Designing a minibinder against the HTH-type transcriptional regulator PecS

Target sequence: MLRVMTDEAQPRWLDDDQRRTWMTLIGLMARLPAALDVQLQRDAQLTHFEYQVLAGLSMAPEHTLRMSALAAFCEGSLPRLSQVVTRLEKRGWVRRTPDPADGRYTLAVLTDSGWQKVVETAPGHVAEVQRLIFDPLTRAQQRHLRDIGRRIVRTIDPDDPCLTDDPD

Starting binder sequence: MKETAKKLIKIFERNNPYMRKFKSMDDFIKALEEAGDPDAKELKEIRKTNPLLFVRIAYVYFFH

Computed backbone of the complex, before any changes:
Amino acid sequence: MLRVMTDEAQPRWLDDDQRRTWMTLIGLMARLPAALDVQLQRDAQLTHFEYQVLAGLSMAPEHTLRMSALAAFCEGSLPRLSQVVTRLEKRGWVRRTPDPADGRYTLAVLTDSGWQKVVETAPGHVAEVQRLIFDPLTRAQQRHLRDIGRRIVRTIDPDDPCLTDDPD
Amino acid sequence: MKETAKKLIKIFERNNPYMRKFKSMDDFIKALEEAGDPDAKELKEIRKTNPLLFVRIAYVYFFH
């Protein structure tokens, strides 16, 4: 009895099937973002993060978001976003301005040149998304991937409003 | 919040591929408004009140 009180429970180690699946998932998480970056850098001289900044701004009213909202969209920190926006400003695609409603906040604004960059970049990018992800999968596998992703992300962030169930 | 996301997705899906004809989200919303489509008012409201949610979903539906 005394030794049982000091006998630490072993963690629930993965079994061999789980380890094979985990190894595949790690490989996917590492390689897929890098592949999207390679395509955008080759074809548009943008990183994926930079493309998301430009494209996200283009969906906002007046092509404008507060820097904090833009950082949330891009899943990045405000310091990382600020460094990226500095580079995009130098290229003439984004500008920053104090929010006229409240000067404590900074707005990021997509320029006309930045908009044109998004328009010319999007077709090649979606073609690469098709090539890398959807072309190698059957329709059933695509539905399973959506379900798998939804279940795992819901465990991580159960309140994410973008995770919707399939229609009944 | 999840209900707003579902509503927005339904609007985008019922307007594809027509939405693809427009170069900007603003042009698309304006065309709906000029046609008297009640989706225009709904899109404008969601975009104003929850711009982060709007951008997250619109980015996918407009550029992919």

None of these binders was made or tested, so all structures and binding effects are computed predictions.

Round 1. Problem: What is the expected effect of giving the starting binder tyrosine in place of Arg47 and valine in place of His64? Solution: Binding is expected to diminish greatly. In helix 3, Tyr47 touches target Ala60 and Pro61 but lacks arginine's hydrogen bonds to the backbone of target Met59 and Ala60. At the binder's C-terminus, valine trades target Val126 for Val129. Either swap could be responsible, and the starting design remains the parent, the best so far.

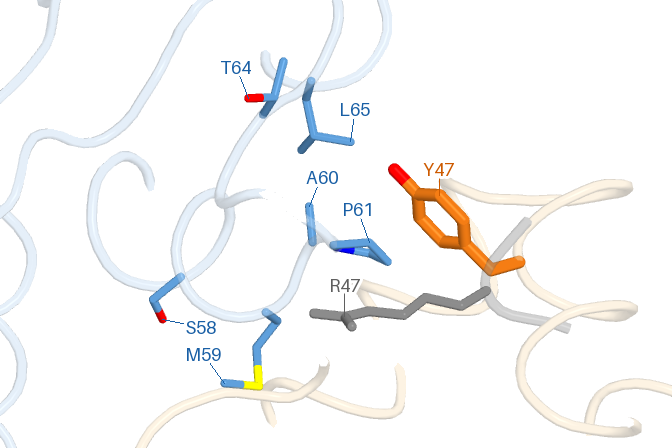
Tyrosine in place of Arg47 near target Met59, Ala60 and Pro61, with the old side chain gray, the new one orange and target residues blue. Here and below, any dashes link polar atoms that lie close in one sampled model; the discussion ignores those that don't recur across predictions.

Round 2. Problem: Does binding survive intact with methionine in place of Leu52 and tryptophan in place of Arg56? Solution: No, it is predicted to weaken. Both helix 4 positions still touch target Phe73, and Met52 exchanges target Ala72 for Leu65 and Ala69. Trp56 gives up a salt bridge to target Glu75 and a hydrogen bond to the backbone of target Ala72, which may explain the decline. The parent stays.

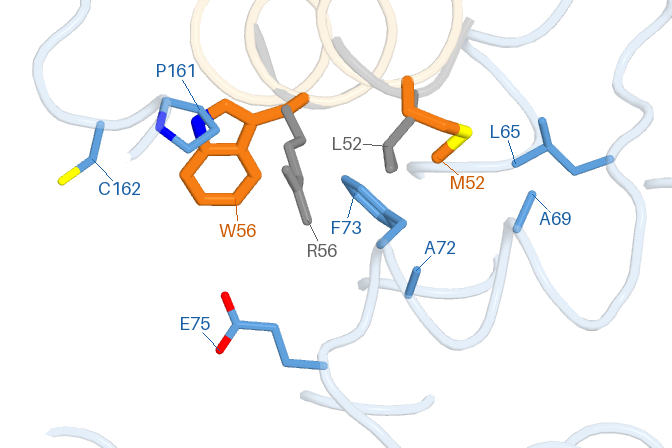
Methionine in place of Leu52 and tryptophan in place of Arg56, with target Ala72, Phe73 and Glu75.

Round 3. Problem: What happens to binding with phenylalanine in place of Arg47 and arginine in place of Phe62? Solution: It is predicted to go up. Phe47 forgoes arginine's hydrogen bonds and lays its ring against target Ala60 and Pro61, a nonpolar loop surface that plausibly suits it. Arg62, in helix 4, keeps the contact with target Met59. Binder Lys23 gains contacts with target His63 and Trp115, and binder Asp26 with target Pro61. Neither swap can be credited alone, and both enter the new parent.

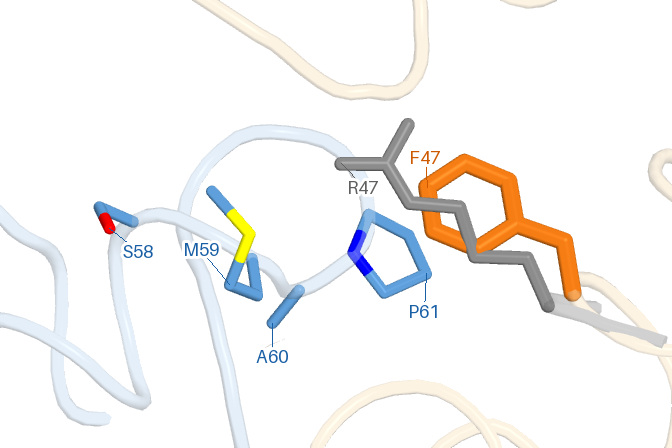
Phenylalanine in place of Arg47, with target Met59, Ala60 and Pro61.

Round 4. Problem: Do alanine in place of Lys23 and glycine in place of Phe47 make the association less stable? Solution: Yes, the modelled association becomes much less stable. Ala23, in a binder loop, still meets target His63 and Trp115 but cannot form lysine's salt bridge to target Asp112. Gly47 has no side chain to cover target Ala60 and Pro61. Both losses probably count, and the parent is kept.

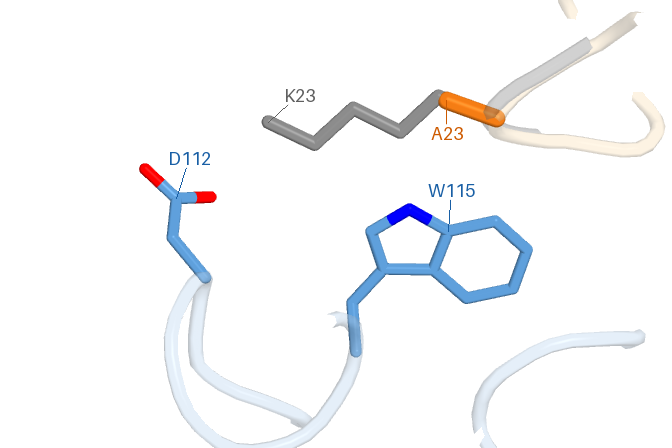
Alanine in place of Lys23, with target Asp112 and Trp115.

Round 5. Problem: Would glycine in place of Asp26 and isoleucine in place of Leu52 be a gain or a loss for binding? Solution: A large predicted loss. In helix 2, Gly26 replaces aspartate's hydrogen bond to the backbone of target Glu62 with a backbone-to-backbone bond to target Pro61. Ile52 reaches target Ala69 but leaves Phe73. Those departures, or glycine's tendency to loosen helices, may outweigh new contacts nearby. Neither swap is kept.

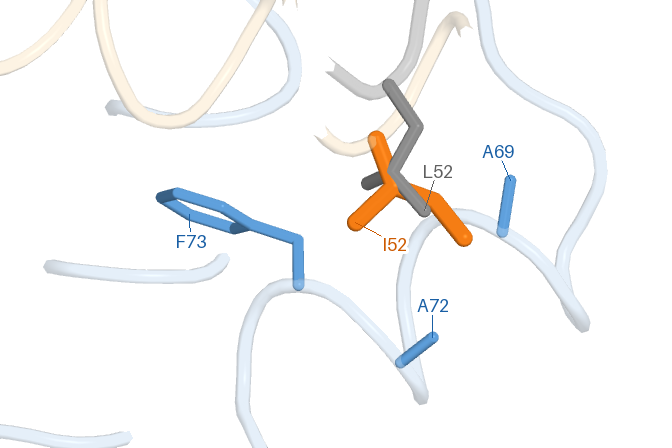
Isoleucine in place of Leu52, with target Ala69, Ala72 and Phe73.

Round 6. Problem: What effect is expected from leucine in place of Asp26 and alanine in place of Val55? Solution: Binding is expected to diminish sharply. Leu26 cannot make aspartate's hydrogen bond and only grazes target Glu62. In helix 4, Val55 nestles among target Gly56, Met59, Ala60 and Phe73, whereas alanine reaches only Phe73, probably leaving a gap. The parent is unchanged.

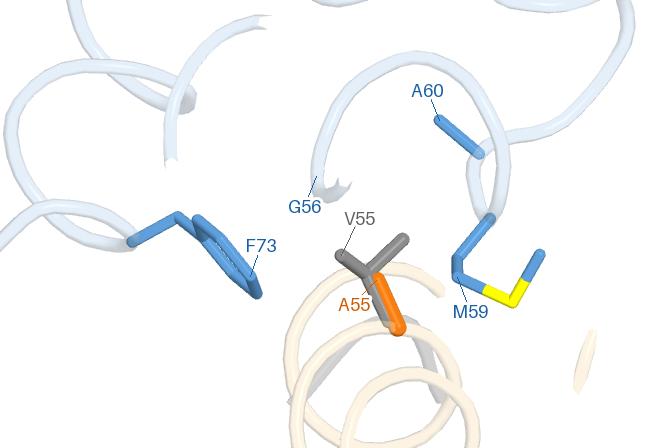
Alanine in place of Val55, with target Gly56, Met59, Ala60 and Phe73.

Round 7. Problem: Does binding stay intact with isoleucine in place of Asp26 and leucine in place of Phe63? Solution: No, computed binding weakens. Ile26 still touches target Pro61 but loses the hydrogen bond to Glu62. At the end of helix 4, Leu63 retains target Ala55, Met59 and Val118 but falls short of Ala122, suggesting that this hydrophobic patch suits a longer side chain. The parent stays.

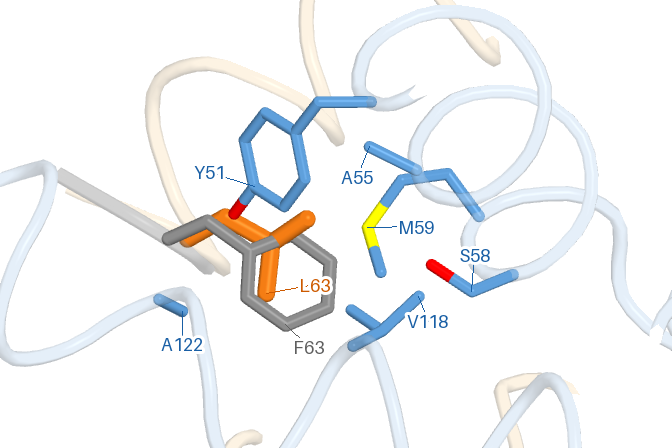
Leucine in place of Phe63, with target Ala55, Met59, Val118 and Ala122.

Round 8. Problem: What happens to binding with isoleucine in place of Ala58 and leucine in place of Phe63? Solution: It is predicted to go down. Ile58 adds bulk to helix 4 yet touches only target Met59, as alanine does. Leu63 again misses target Ala122. The repeated decline casts suspicion on leucine without isolating it, and both swaps are dropped.

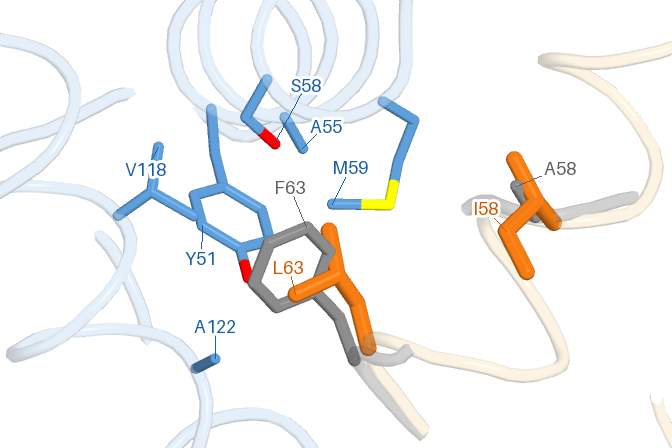
Isoleucine in place of Ala58 and leucine in place of Phe63, with target Met59, Val118 and Ala122.

Round 9. Problem: Do serine in place of Asp26 and leucine in place of Arg56 destabilize the association? Solution: Yes, predicted stability falls steeply. Ser26 is well connected, hydrogen bonding to target Pro61 and Glu62, though it lacks aspartate's charge. Leu56 stays against target Phe73 but loses the hydrogen bond to the backbone of Ala72. The contacts do not readily explain so large a fall. The parent is retained.

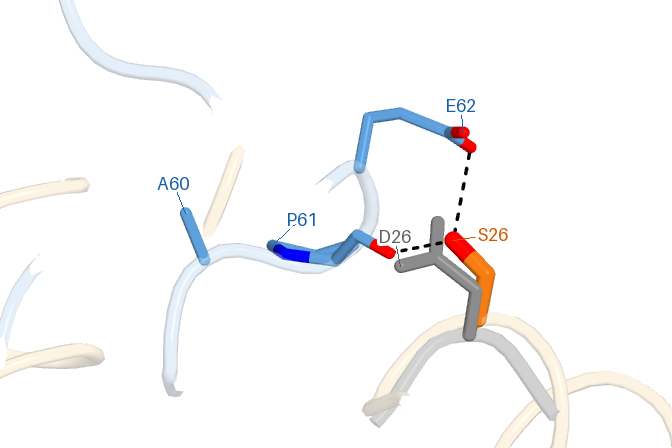
Serine in place of Asp26, with target Ala60, Pro61 and Glu62.

Round 10. Problem: Would arginine in place of Phe47 and histidine in place of Phe63 be a gain or a loss? Solution: A predicted loss for binding. Arg47 hydrogen bonds to the backbone of target Met59 but leaves Ala60. His63 adds target Trp115 and a hydrogen bond to Ser58 while losing Ala122. The new polar contacts apparently fail to repay the lost nonpolar ones, so the parent stays.

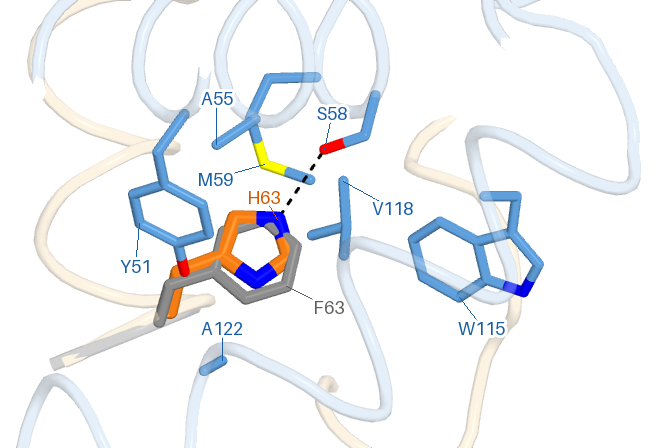
Histidine in place of Phe63, with target Ser58, Trp115, Val118 and Ala122.

Round 11. Problem: What is the expected effect of glutamate in place of Asp26 and histidine in place of Phe47? Solution: Binding is expected to stay about the same. Glu26 slips off target Pro61 but preserves the negative charge and the hydrogen bond to the backbone of target Glu62. His47 keeps a flat ring against target Pro61 and bonds to the backbone of Met59. Each may conserve what matters, but the parent is not replaced.

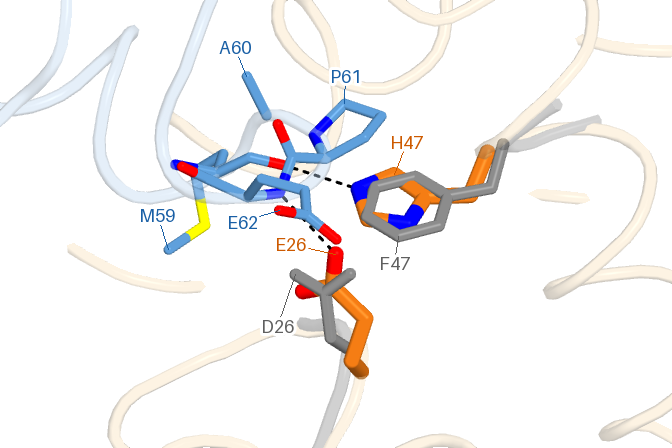
Glutamate in place of Asp26 and histidine in place of Phe47, with target Met59, Pro61 and Glu62.

Round 12. Problem: Does binding survive intact with leucine in place of Asn15 and phenylalanine in place of His64? Solution: Yes, and it is predicted to improve. Where histidine only brushes target His125, Val126 and Val129, the more hydrophobic Phe64 settles against them. Position 15, in helix 1, has no lasting target contact before or after. The contacts point to Phe64, although Leu15 could help the binder's own fold. Both swaps pass into the new parent.

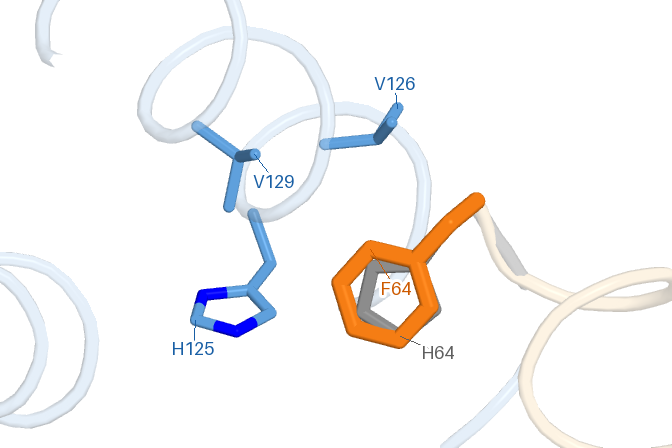
Phenylalanine in place of His64, with target His125, Val126 and Val129.

Round 13. Problem: What happens to binding with asparagine in place of Lys6 and leucine in place of Val55? Solution: It is predicted to drop sharply. In helix 1, the shorter Asn6 scarcely reaches target Thr164, on which lysine rests. Leu55 keeps target Met59 and Phe73 but exchanges Gly56 and Ala60 for Leu65. Together with round 6, this suggests a site sized for valine. The parent stands.

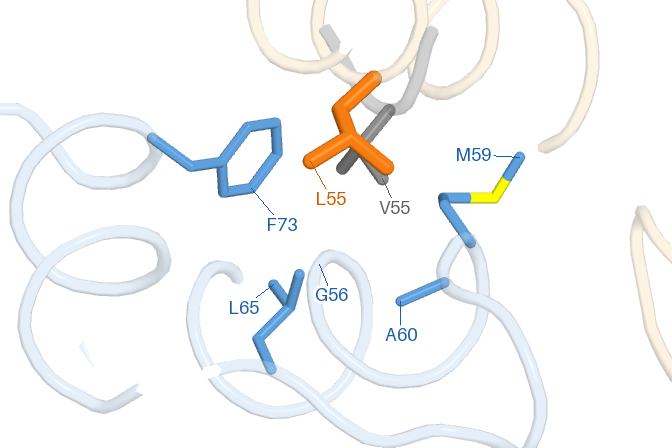
Leucine in place of Val55, with target Gly56, Met59, Ala60, Leu65 and Phe73.

Round 14. Problem: Do tryptophan in place of Leu52 and tryptophan in place of Phe63 make the association less stable? Solution: No, modelled stability is about the same. Trp52 keeps target Phe73 and adds Ala72 and Pro161. Trp63 retains phenylalanine's partners, including target Ala122, and adds Val119 and a hydrogen bond to Ser58. Both sites seem to have room for a large ring, but the extra contacts bring no clear benefit, and the parent stays.

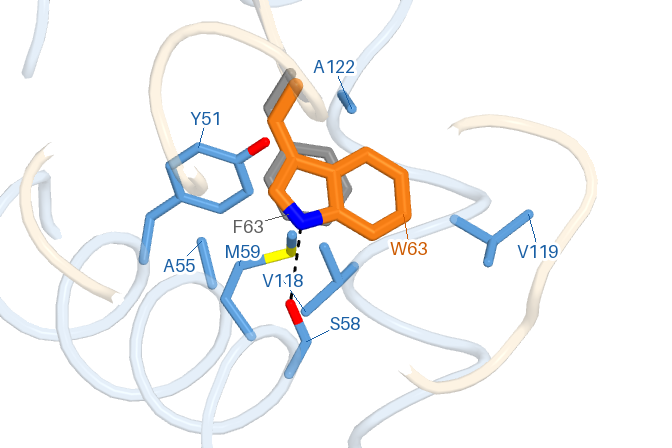
Tryptophan in place of Phe63, with target Ser58, Val118, Val119 and Ala122.

Round 15. Problem: Would alanine in place of Phe47 and arginine in place of Tyr59 be a gain or a loss? Solution: A large loss in computed binding. Ala47 leaves target Ala60 and hardly reaches Pro61. In helix 4, Arg59 keeps target Phe73 and hydrogen bonds to Gln52, but loses Ala55. Removing these rings probably leaves nonpolar target surface poorly covered. Neither swap is carried forward.

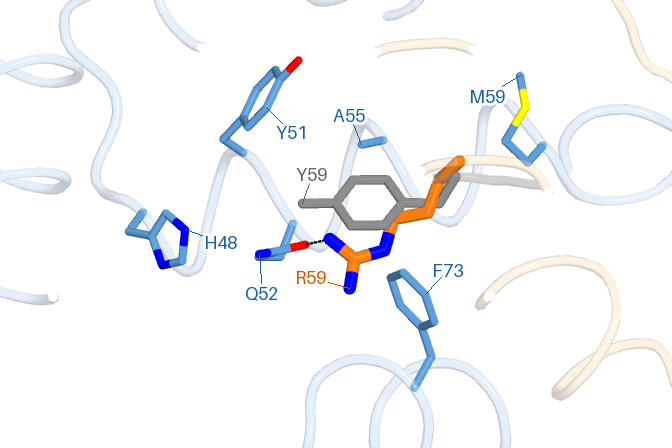
Arginine in place of Tyr59, with target Gln52, Ala55 and Phe73.

Round 16. Problem: What effect is expected from glutamate in place of Met25 and methionine in place of Phe64? Solution: Binding is expected to diminish greatly. Glu25, in helix 2, still meets target Met59, but placing a charge beside that nonpolar side chain may be costly. The flexible Met64 holds only target Val129, releasing His125 and Val126. The parent is kept.

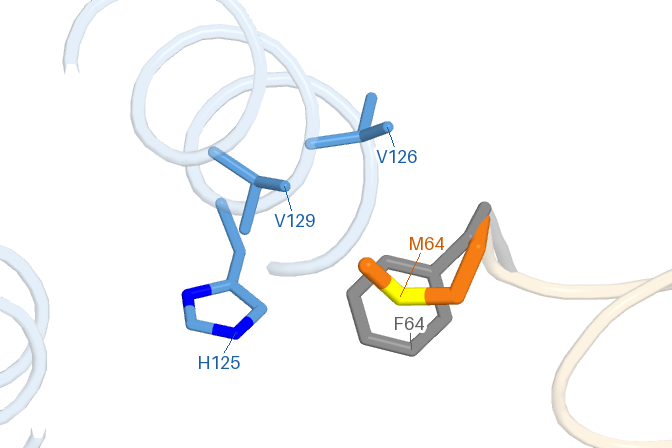
Methionine in place of Phe64, with target His125, Val126 and Val129.

Round 17. Problem: Does binding stay intact with glutamate in place of Asp26 and tyrosine in place of Pro51? Solution: No, it is predicted to weaken. Glu26 again keeps the bond to target Glu62 while leaving Pro61. In binder helix 4, Tyr51 retains target Pro61 and adds Leu65, but binder Arg56 loses its bond to target Ala72. Since glutamate is tolerated in round 11, tyrosine is the likelier cause, perhaps by shifting the helix. The parent stays.

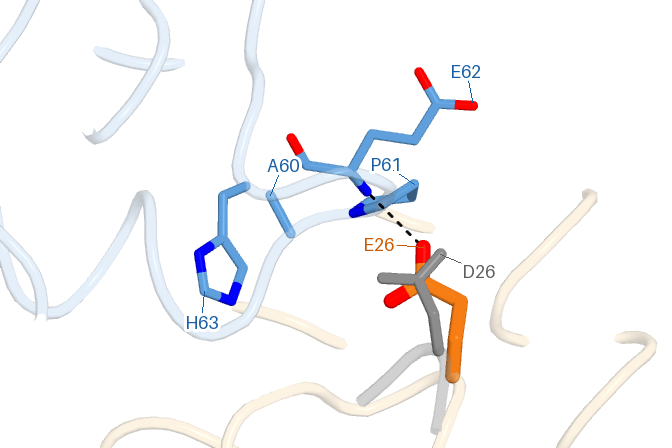
Glutamate in place of Asp26, with target Pro61, Glu62 and His63.

Round 18. Problem: What happens to binding with arginine in place of Phe47 and histidine in place of Phe64? Solution: It is expected to go down. Both swaps restore starting residues. Arg47 trades contact with target Ala60 for a hydrogen bond to the backbone of Met59, and His64 merely skims target His125, Val126 and Val129. This suggests that at least one of these phenylalanines contributes to the earlier gains, and the parent keeps both.

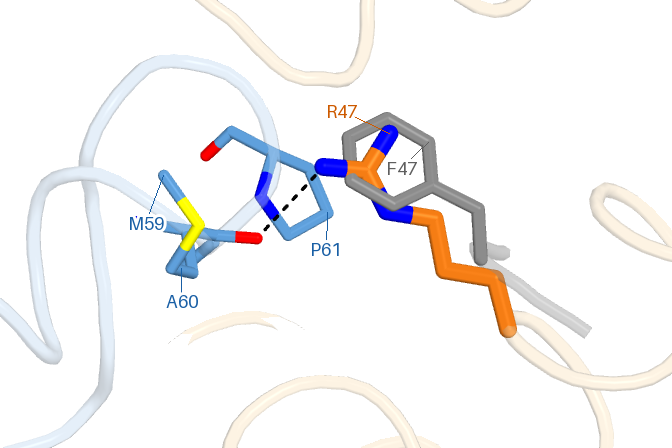
Arginine in place of Phe47, with target Met59, Ala60 and Pro61.

Round 19. Problem: Do leucine in place of Phe47 and leucine in place of Ile57 make the association less stable? Solution: Yes, it is predicted to become less stable. Leu47 touches target Pro61 but not Ala60, hinting that a hydrophobic side chain alone cannot replace the ring. In helix 4, Leu57 makes only a glancing contact with target Cys162, where isoleucine has no lasting one. The parent is unchanged.

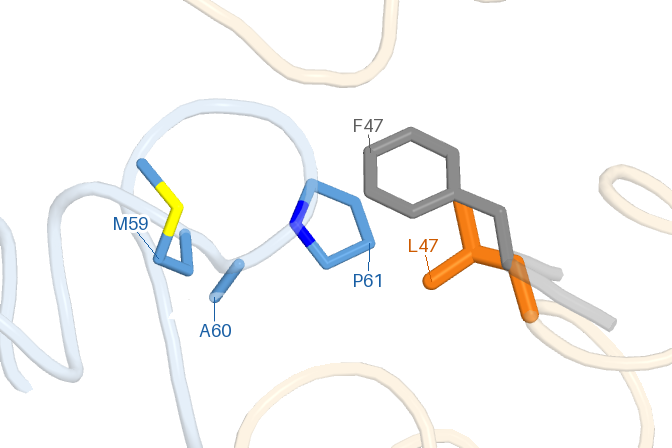
Leucine in place of Phe47, with target Met59, Ala60 and Pro61.

The best design is the parent from round 12, predicted to bind far better than the start. It carries leucine in place of Asn15, phenylalanine in place of Arg47, arginine in place of Phe62 and phenylalanine in place of His64.

Final binder sequence: MKETAKKLIKIFERLNPYMRKFKSMDDFIKALEEAGDPDAKELKEIFKTNPLLFVRIAYVYRFF

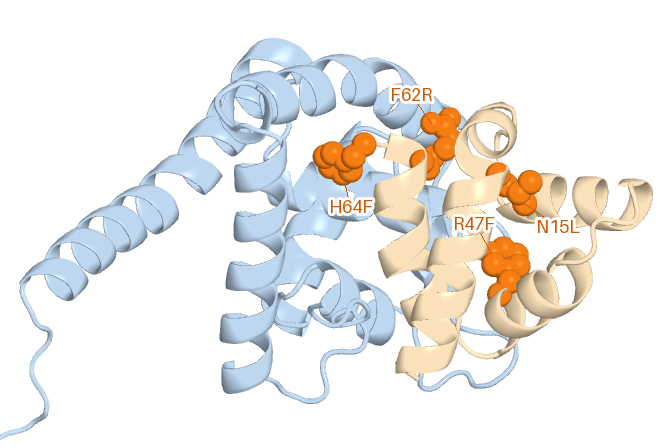
The whole final complex, with the target pale blue, the binder pale orange and side chains that differ from the start as orange spheres.

Because the swaps come in pairs, what this target wants at any single position is an inference. The predictions favor well-fitted nonpolar side chains, centered on binder helix 4 against target Met59 and Phe73. Binder position 55 does best with valine, and designs with either alanine or leucine there fare much worse. Position 63 suits phenylalanine or tryptophan, rings long enough to reach target Ala122, and position 64 suits phenylalanine across target His125, Val126 and Val129. At position 47, phenylalanine is favored against target Ala60 and Pro61, and histidine appears tolerated. Tyrosine makes similar contacts, but its only appearance, alongside Val64, is in a much poorer design.

Around that core, the predictions favor an acidic side chain at binder position 26 for the backbone of target Glu62, binder Lys23 for target Asp112, and binder Arg56 beside target Ala72 and Phe73. They also lean toward keeping binder Met25, Pro51 and Tyr59. They disfavor glycine, alanine, leucine or arginine at position 47, smaller or more polar replacements for the phenylalanines at 63 and 64, and charged residues at 25 or 59. An added contact or hydrogen bond is not, on its own, a sign of stronger predicted binding.